# Varying an antibody against the G domain of chloroplast IF-2

The target is the tr-type G domain of chloroplastic translation initiation factor IF-2 from the alga *Guillardia theta*. The site is a patch of helices with neighboring strands and loops, where acidic side chains sit among hydrophobic ones.

Target sequence: RRAPIVTILGHVDHGKTTLLDKIRQTQIAQKEAGGITQKIAAYKVNVQYKNENRNIVFLDTPGHEAFSNMRSRGINVTDIVILLVAADDGVKPQTIEAINAIKAAKLPIIVAINKIDKDQANIEKVQQELSKYELIPESWGGQTPMIPISASQGTNIDSLLELILLMADIENY

Starting antibody Fv: VH: QVQLVQSGAEVKKPGASVKVSCKAFGYYFKLYATHWVRQAPGQGLEWVGWIEPILGDTNYAQKFQGRVTMTRDTSISTAYMELSRLRSDDTAVYYCARLGRRAPALDIWGQGTMVTVSS VL: DIQMTQSPSSVSASVGDRVTIACRASESIGKRLNWYQQRPGKAPQLLIYAASKLQSGVPSRFSGSGSGTDFTLTINSLQPEDFATYYCQQLSRKHMTFGGGTKLEIK

The predicted pose of the binder on its target:
Amino acid sequence: RRAPIVTILGHVDHGKTTLLDKIRQTQIAQKEAGGITQKIAAYKVNVQYKNENRNIVFLDTPGHEAFSNMRSRGINVTDIVILLVAADDGVKPQTIEAINAIKAAKLPIIVAINKIDKDQANIEKVQQELSKYELIPESWGGQTPMIPISASQGTNIDSLLELILLMADIENY
Amino acid sequence: QVQLVQSGAEVKKPGASVKVSCKAFGYYFKLYATHWVRQAPGQGLEWVGWIEPILGDTNYAQKFQGRVTMTRDTSISTAYMELSRLRSDDTAVYYCARLGRRAPALDIWGQGTMVTVSS
Amino acid sequence: DIQMTQSPSSVSASVGDRVTIACRASESIGKRLNWYQQRPGKAPQLLIYAASKLQSGVPSRFSGSGSGTDFTLTINSLQPEDFATYYCQQLSRKHMTFGGGTKLEIK
């Protein structure tokens, strides 16, 4: 069993950098040396899960354009994609680009609905928008895991990490 | 072993309340919603509602709005369902069940709790 | 709420028979349809999820099909342990509903 390799995709300012920074602040993290690809920085994060120390590798990717270029060149390093959508902003052009790239790659996806701390946050509206792109939440009978978070406040970040490991176990890496 | 264990049978009078507990074993309780489903004697299955443990968000069947309250205590991996203003037609076995991840179906069920409402 | 109509309400069959149970939704639910088996005095058990996918540990004689509003559970070569009540169930828009059940009895 190896650490799942995770890429975070989403629209600009939906919180990718803030989420990665929060994970590094709150978990034991190491820059991955000589690991997955020499062209992409990666961080191995240690997570306590089911009374075991488990690792997750996060790719520090420049965005879904870089992700698409990797896939078109036959570089298939990602195991699970986190699609980050801000609860106060919803689905935006780069969200749609990410969805299309994830579908083309046929990769497992977790939707992280960020910025739930904001007054204008509307999780159900984001879920409704995502359903138009066939990302239907499990609570609606669909197959897409979705989790509300606040990267800036650290809300539910531990649960996101645990969900990643649950998905990795289901996929049996 | 993955399982849900419910509190024991209850006998109540009309107008009273009942609170049923459902304790999870062998899985991360906080990563899964818990549903409640009841079955009157000789009848089919009837959905009561669900609770997700991270935020404590609930959704109840319209029939039970105003009479049911679902809660959880993540520190002991336990979900609760409280039904108030009981009537004789609330006599049923009450099941808790886990909603599975990626496969959204009730994949683990408790043993059921018989609630009898009689005068 | 989405209404689930299940037919027949009961069926008598013999060991070795093939049995088909139907479930119809009042509006399209895609493939968001699950099937459960309930033996007398026991809690229900998941058989099939997403209309056609077998739950781990379920014998291959069980199969499901359908999409939209019309769904079918098929049991090939009935075994003695298959005599039970079967329920279809949908989950859409955070609301779950069950069909009325089909009781499968030994002839």
């Amino acid at each position: 069993r190896r650490a799942p390799i995770v890429t975070i995709l989403g629209h600009v300012d939906h919180g990718k950098t803030t989420l990665l920074d929060k994970i590094r602040q709150t978990q034991i993290a190491q820059k991955e040396a000589g690991g997955i690809t020499q062209k992409i920085a990666a961080y191995k994060v240690n997570v306590q899960y089911k009374n075991e120390n488990r690792n997750i590798v996060f790719l520090d990717t420049p965005g879904h354009e870089a992700f698409s270029n990797m896939r078109s060149r036959g570089i298939n390093v990602t195991d699970i994609v986190i699609l980050l959508v801000a609860a106060d902003d919803g689905v935006k052009p780069q969200t749609i680009e990410a969805i299309n790239a994830i579908k083309a790659a046929k990769l497992p996806i977790i939707v992280a609905i960020n910025k739930i701390d904001k007054d204008q946050a509307n999780i159900e509206k984001v879920q409704q928008e995502l359903s138009k792109y066939e990302l239907i939440p499990e609570s609606w009978g669909g197959q897409t895991p979705m989790i509300p978070i606040s990267a800036s406040q650290g809300t539910n970040i531990d649960s996101l990490l645990e969900l990643i490991l649950l998905m990795a176990d289901i996929e049996n890496y | 072993q993955v399982q849900l264990v419910q509190s024991g049978a209850e006998v109540k009078k009309p107008g009273a309340s009942v609170k049923v507990s459902c304790k999870a074993f062998g899985y991360y309780f906080k990563l899964y919603a818990t549903h409640w489903v009841r079955q009157a004697p000789g009848q089919g299955l009837e959905w009561v509602g669900w609770i997700e443990p991270i935020l404590g968000d609930t959704n109840y069947a319209q029939k039970f709005q105003g009479r049911v309250t679902m809660t959880r205590d993540t520190s002991i991996s336990t979900a609760y369902m409280e039904l108030s203003r009981l009537r004789s037609d609330d006599t049923a076995v009450y099941y808790c069940a886990r909603l599975g991840r990626r496969a959204p179906a009730l994949d683990i069920w408790g043993q059921g709790t018989m609630v009898t409402v009689s005068s | 709420d989405i209404q689930m109509t299940q037919s027949p309400s009961s069926v008598s069959a013999s060991v070795g028979d093939r049995v088909t149970i139907a479930c119809r939704a009042s509006e399209s639910i895609g493939k968001r349809l699950n099937w459960y088996q309930q033996r007398p005095g026991k809690a229900p058990q998941l058989l099939i999820y997403a209309a056609s996918k077998l739950q781990s540990g379920v014998p291959s004689r069980f199969s499901g099909s359908g999409s939209g509003t019309d769904f079918t559970l098929t049991i090939n070569s009935l075994q003695p342990e298959d005599f039970a009540t079967y329920y279809c169930q949908q989950l859409s828009r955070k609301h779950m509903t069950f069909g009325g059940g089909t009781k499968l009895e030994i002839k």

All structures and changes in binding described here are computed, not measured. Antibody residues carry the prefix H: (heavy chain) or L: (light chain), and target residues have none. Numbering is sequential along each chain.

## Trial 1: H:K30Y, H:L55I and H:L99F

Together, H:K30Y, H:L55I and H:L99F are predicted to be very harmful. In the starting design, H:Lys30 in CDR-H1 forms salt bridges with Asp158 and Glu162, H:Leu55 rests on Pro148, and H:Leu99 grazes Glu138. The variant cannot be placed reliably on the target. Losing the positive charge is a plausible cause, though any of the three changes could contribute.

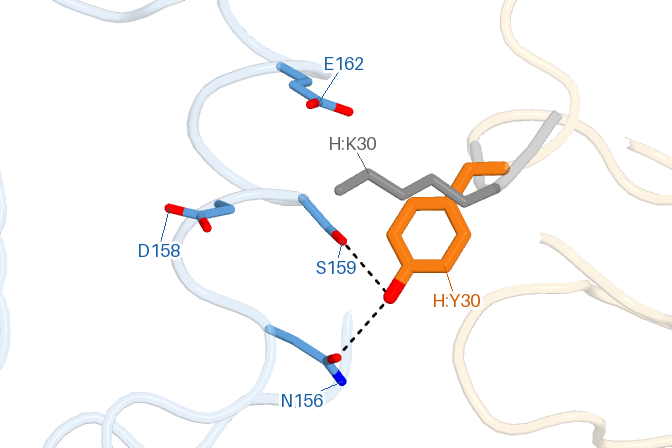
H:K30Y near Asp158 and Glu162, with the old side chain in gray, the new one in orange and target residues in blue. Only one of the repeated predictions is pictured each time, with dashes for its possible hydrogen bonds; the text follows the consensus of the predictions, so the two can differ.

## Trial 2: H:I54Q

H:I54Q is expected to enhance affinity greatly, and gives the best design so far. In CDR-H2, H:Ile54 lies against Ile147 and Asn156, whereas glutamine lies against Pro148. That swap hardly explains so large a gain, but isoleucine branches right next to the backbone, and a more flexible side chain may fit more easily.

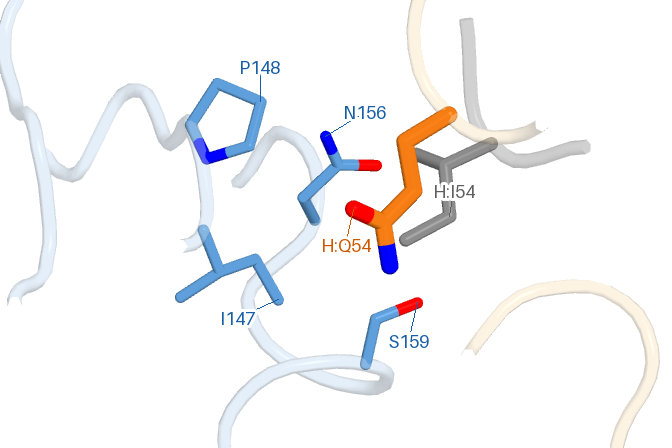
H:I54Q with Ile147, Pro148 and Asn156.

## Trial 3: H:A33I

H:A33I is predicted to be neutral, and is not kept. H:Ala33 in CDR-H1 has no consistent target contact, while the larger isoleucine reaches Ser139. H:Gln54 also picks up Asn156, but H:Tyr28 loses its packing against Lys50 and H:Leu31 loses Leu163, so gains and losses may cancel.

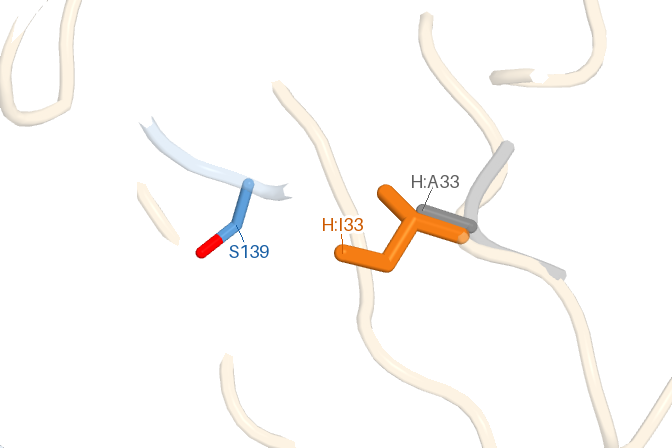
H:A33I beside Ser139.

## Trial 4: H:R101K and L:K94G

The pair H:R101K and L:K94G is expected to reduce affinity, and is set aside. Replacing H:Arg101 in CDR-H3 with lysine preserves the salt bridge to Glu138 but shifts packing from Leu163 to Leu166. In CDR-L3, glycine gives up L:Lys94's salt bridge to Glu124 and most of its contact with Trp140, while L:Arg93 gains a backbone hydrogen bond to Trp140. This trial alone cannot say which mutation is costly.

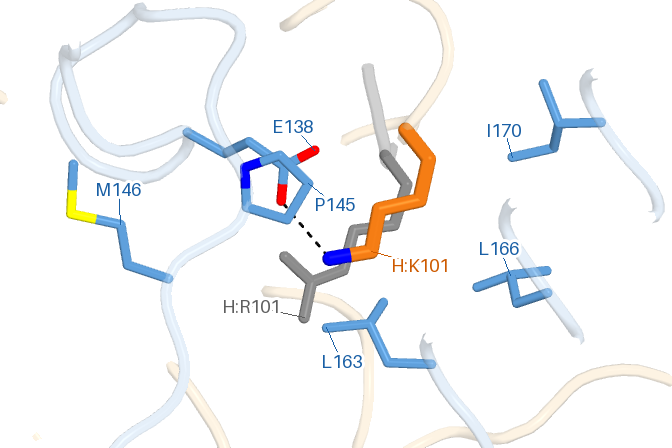
H:R101K with Glu138, Leu163 and Leu166.

## Trial 5: H:L31V and H:R102K

Combining H:L31V with H:R102K is predicted to be strongly deleterious. H:Leu31 nestles against Ser159, Glu162 and Leu163. H:Arg102 pairs with Glu171, leans on Ile170 and hydrogen-bonds through its backbone to Glu138. Both replacements keep the general chemistry but shorten the side chain, so reach may matter, although there is no dependable model of this complex to check.

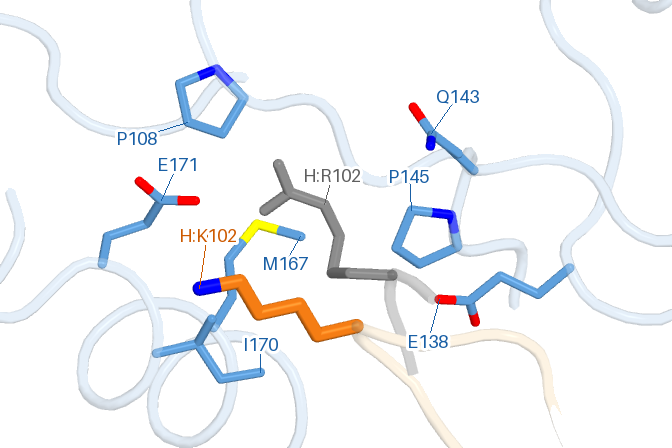
H:R102K with Glu138, Ile170 and Glu171.

## Trial 6: L:R32I

L:R32I is expected to reduce affinity sharply. L:Arg32 in CDR-L1 lies against Gly141, and with isoleucine the binding position becomes uncertain. A target glycine offers mostly backbone, which may suit a long, polar side chain better than a branched hydrocarbon.

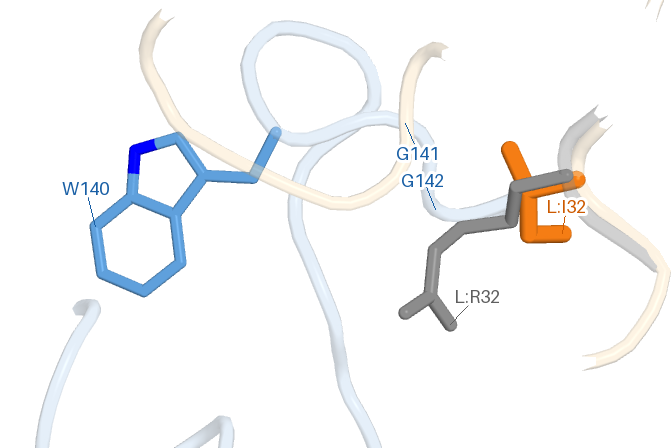
L:R32I laid onto the earlier design's pose, near Trp140, Gly141 and Gly142.

## Trial 7: H:R102D

H:R102D is predicted to be very harmful. It puts a short, negative side chain where arginine pairs with Glu171 and covers Ile170, and no convincing complex emerges. Repulsion from Glu171 and nearby Glu138 is a likely reason, on top of the lost reach.

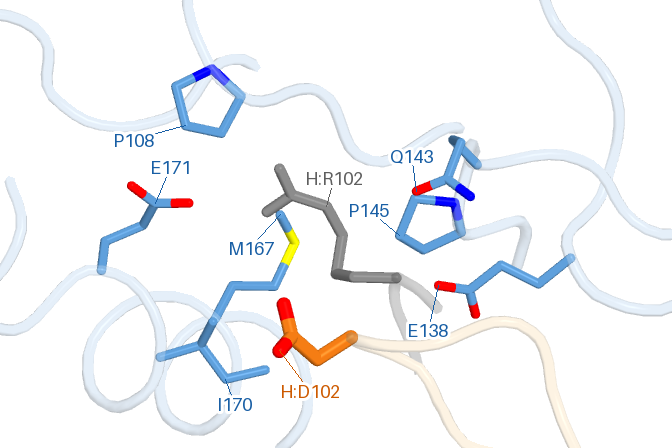
H:R102D with Glu138, Ile170 and Glu171.

## Trial 8: L:L91I

For L:L91I, the predicted effect is strongly deleterious. Leucine and isoleucine both contact Gly141 from this CDR-L3 position, so the contacts do not explain the result. Moving the branch point closer to the backbone may strain a tight fit.

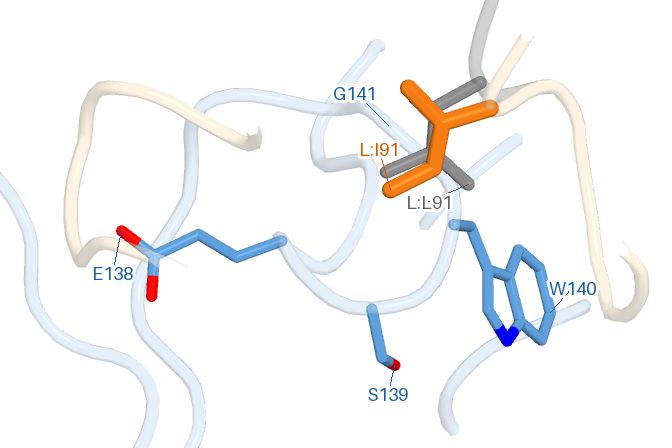
L:L91I with Ser139, Trp140 and Gly141.

## Trial 9: H:R101K and H:P104G

Making H:R101K and H:P104G together is expected to reduce affinity greatly. Beforehand, H:Arg101 engages Glu138 and Leu163, and H:Pro104 sits against Gly141. The variant has no trustworthy placement. Glycine may loosen CDR-H3 just as lysine alters one of its anchors.

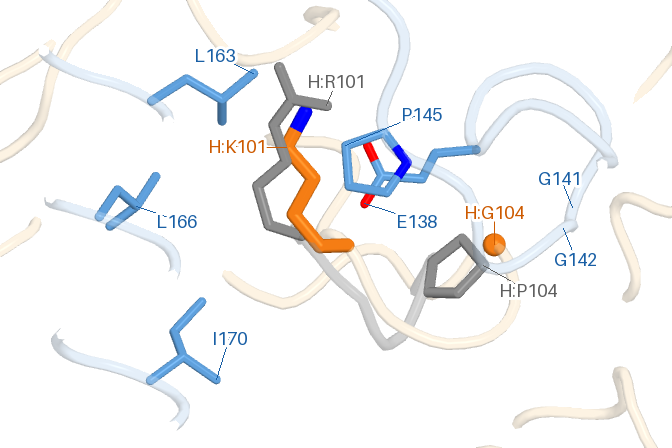
H:R101K and H:P104G laid onto the earlier design's pose, with Glu138, Gly141 and Leu163.

## Trial 10: H:R101K

On its own, H:R101K is predicted to be harmful, so the best design so far still carries only H:I54Q. Lysine again keeps the Glu138 salt bridge and trades Leu163 for Leu166, and an added backbone hydrogen bond between L:Leu91 and Gly141 does not compensate. Charge alone seems insufficient, perhaps because arginine's broad, flat tip packs better. This mutation could account for the loss in trial 4.

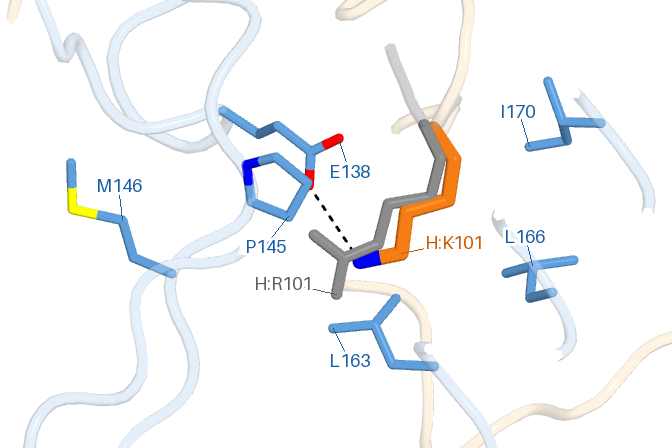
H:R101K beside Glu138, Leu163 and Leu166.

## Trial 11: H:A33I, H:P104G and L:K94G

The combination of H:A33I, H:P104G and L:K94G is predicted to be beneficial, and all three are carried forward. H:Ile33 reaches Ser139. H:Gly104 only brushes Gly141, and L:Arg32 loses its packing there. L:Gly94 gives up the Glu124 salt bridge and close contact with Trp140, but the backbone hydrogen bond from L:Arg93 to Trp140 appears, as in trial 4.

Glycine may let CDR-L3 settle against the target's backbone, though no single mutation can take the credit. Each has already appeared in a neutral or losing variant, which shows why mutations must be judged in context.

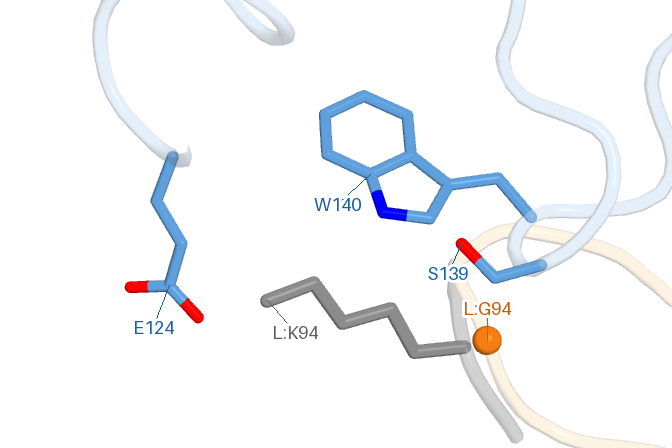
L:K94G with Glu124, Ser139 and Trp140.

## Trial 12: H:L31Y

H:L31Y is predicted to be highly deleterious. H:Leu31 fits against the helix bearing Ser159, Glu162 and Leu163, and the tyrosine variant yields no reliable complex. Its ring may be too bulky. With the smaller valine also part of a losing pair, this spot may be selective for leucine's shape.

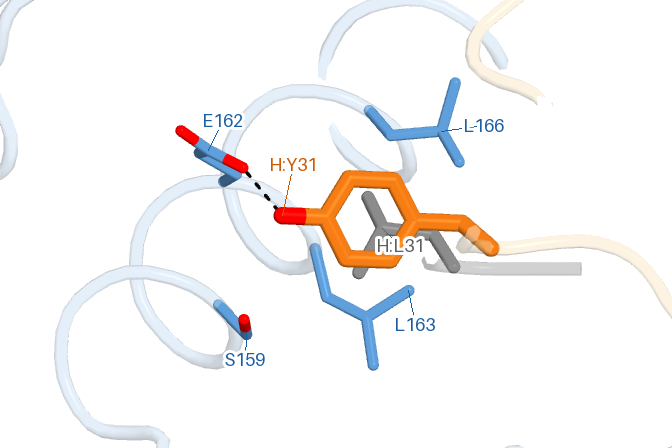
H:L31Y with Ser159, Glu162, Leu163 and Leu166.

## Trial 13: H:G100L and L:L91M

H:G100L with L:L91M is predicted to be helpful, and both join the best design so far. Neither glycine nor leucine at H:100 steadily touches the target, and L:Met91 contacts Trp140 and Gly141 just as leucine does. The gains appear at H:Arg102, which adds packing against Pro145 and Met167 and recovers its backbone hydrogen bond to Glu138. Either mutation, or both, may act indirectly by positioning CDR-H3.

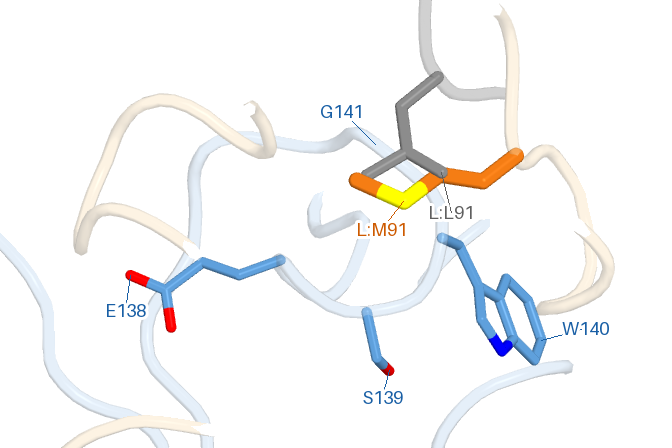
L:L91M with Ser139, Trp140 and Gly141.

## Trial 14: H:Y28L, H:K30F and L:S92F

As a set, H:Y28L, H:K30F and L:S92F are expected to reduce affinity, and are dropped. H:Leu28 still meets Tyr49 and Lys50 but lacks tyrosine's packing and hydrogen bond with Glu162. H:Phe30 touches Ser159 in place of the salt bridges to Asp158 and Glu162. Position L:92 only skims Trp140 with either side chain. The lost polar contacts are the likeliest cause, in line with trial 1.

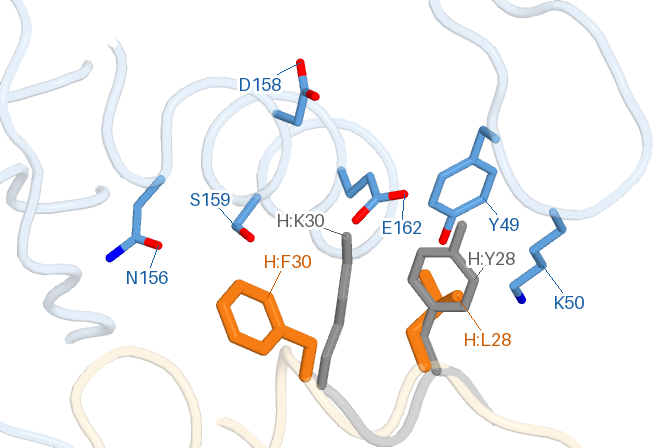
H:Y28L and H:K30F with Tyr49, Lys50, Asp158 and Glu162.

## Trial 15: H:Q54L

H:Q54L is expected to enhance affinity, and is kept. By this stage H:Gln54 hydrogen-bonds to Ser159. Leucine instead packs against Ile147, Asn156 and Ser159, while H:Lys30 takes over hydrogen bonding to Ser159. Leucine may combine isoleucine's hydrophobic contact with glutamine's lack of a branch beside the backbone.

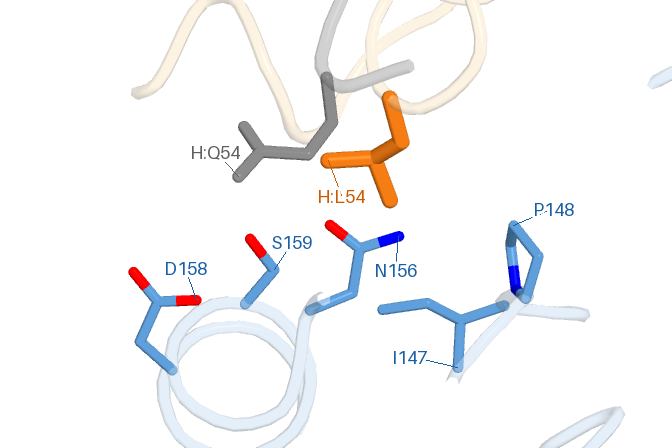
H:Q54L with Ile147, Asn156 and Ser159.

## The final design

The best design overall comes from trial 15. It differs from the start by H:A33I, H:I54L, H:G100L, H:P104G, L:L91M and L:K94G, and is predicted to bind far better, through a confidently modelled interface.

Final sequence: VH: QVQLVQSGAEVKKPGASVKVSCKAFGYYFKLYITHWVRQAPGQGLEWVGWIEPLLGDTNYAQKFQGRVTMTRDTSISTAYMELSRLRSDDTAVYYCARLLRRAGALDIWGQGTMVTVSS VL: DIQMTQSPSSVSASVGDRVTIACRASESIGKRLNWYQQRPGKAPQLLIYAASKLQSGVPSRFSGSGSGTDFTLTINSLQPEDFATYYCQQMSRGHMTFGGGTKLEIK

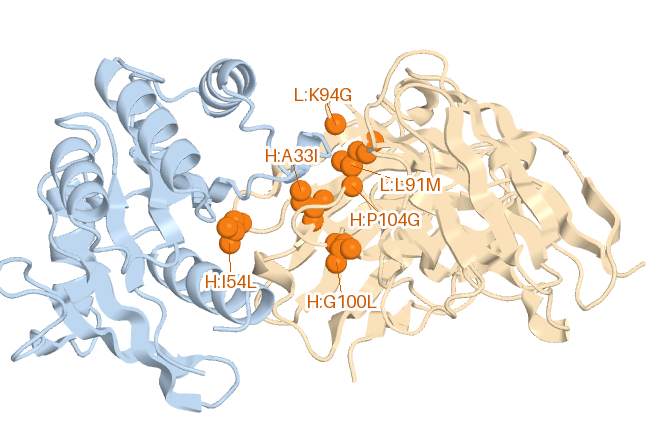
The whole final complex, with the target in pale blue, the antibody in pale orange and side chains that differ from the start as orange spheres.

## What this target wants from a binder

The predictions favor positive side chains facing the target's acids: H:Lys30 at Asp158 and Glu162, H:Arg101 at Glu138, and H:Arg102 at Glu171. Around these, they favor well-fitted hydrophobic packing, with H:Leu31 against the helix and H:Leu54 against Ile147. H:Tyr28, H:Tyr32, H:Trp50 and H:Leu55 add further contacts, though none is tested alone.

Along Ser139 to Gly141, the preferred arrangement uses H:Ile33, L:Met91 and a backbone hydrogen bond from L:Arg93. The mutations at H:33 and L:91, like H:G100L and the two new glycines, are favored only as parts of combinations.

The predictions argue against an acid at H:102, lysine at H:101, tyrosine at H:31, and isoleucine at H:54, L:32 or L:91. Less certainly, they also disfavor aromatic residues in place of H:Lys30. Across this site, side-chain shape seems to matter even when charge and hydrophobicity stay the same.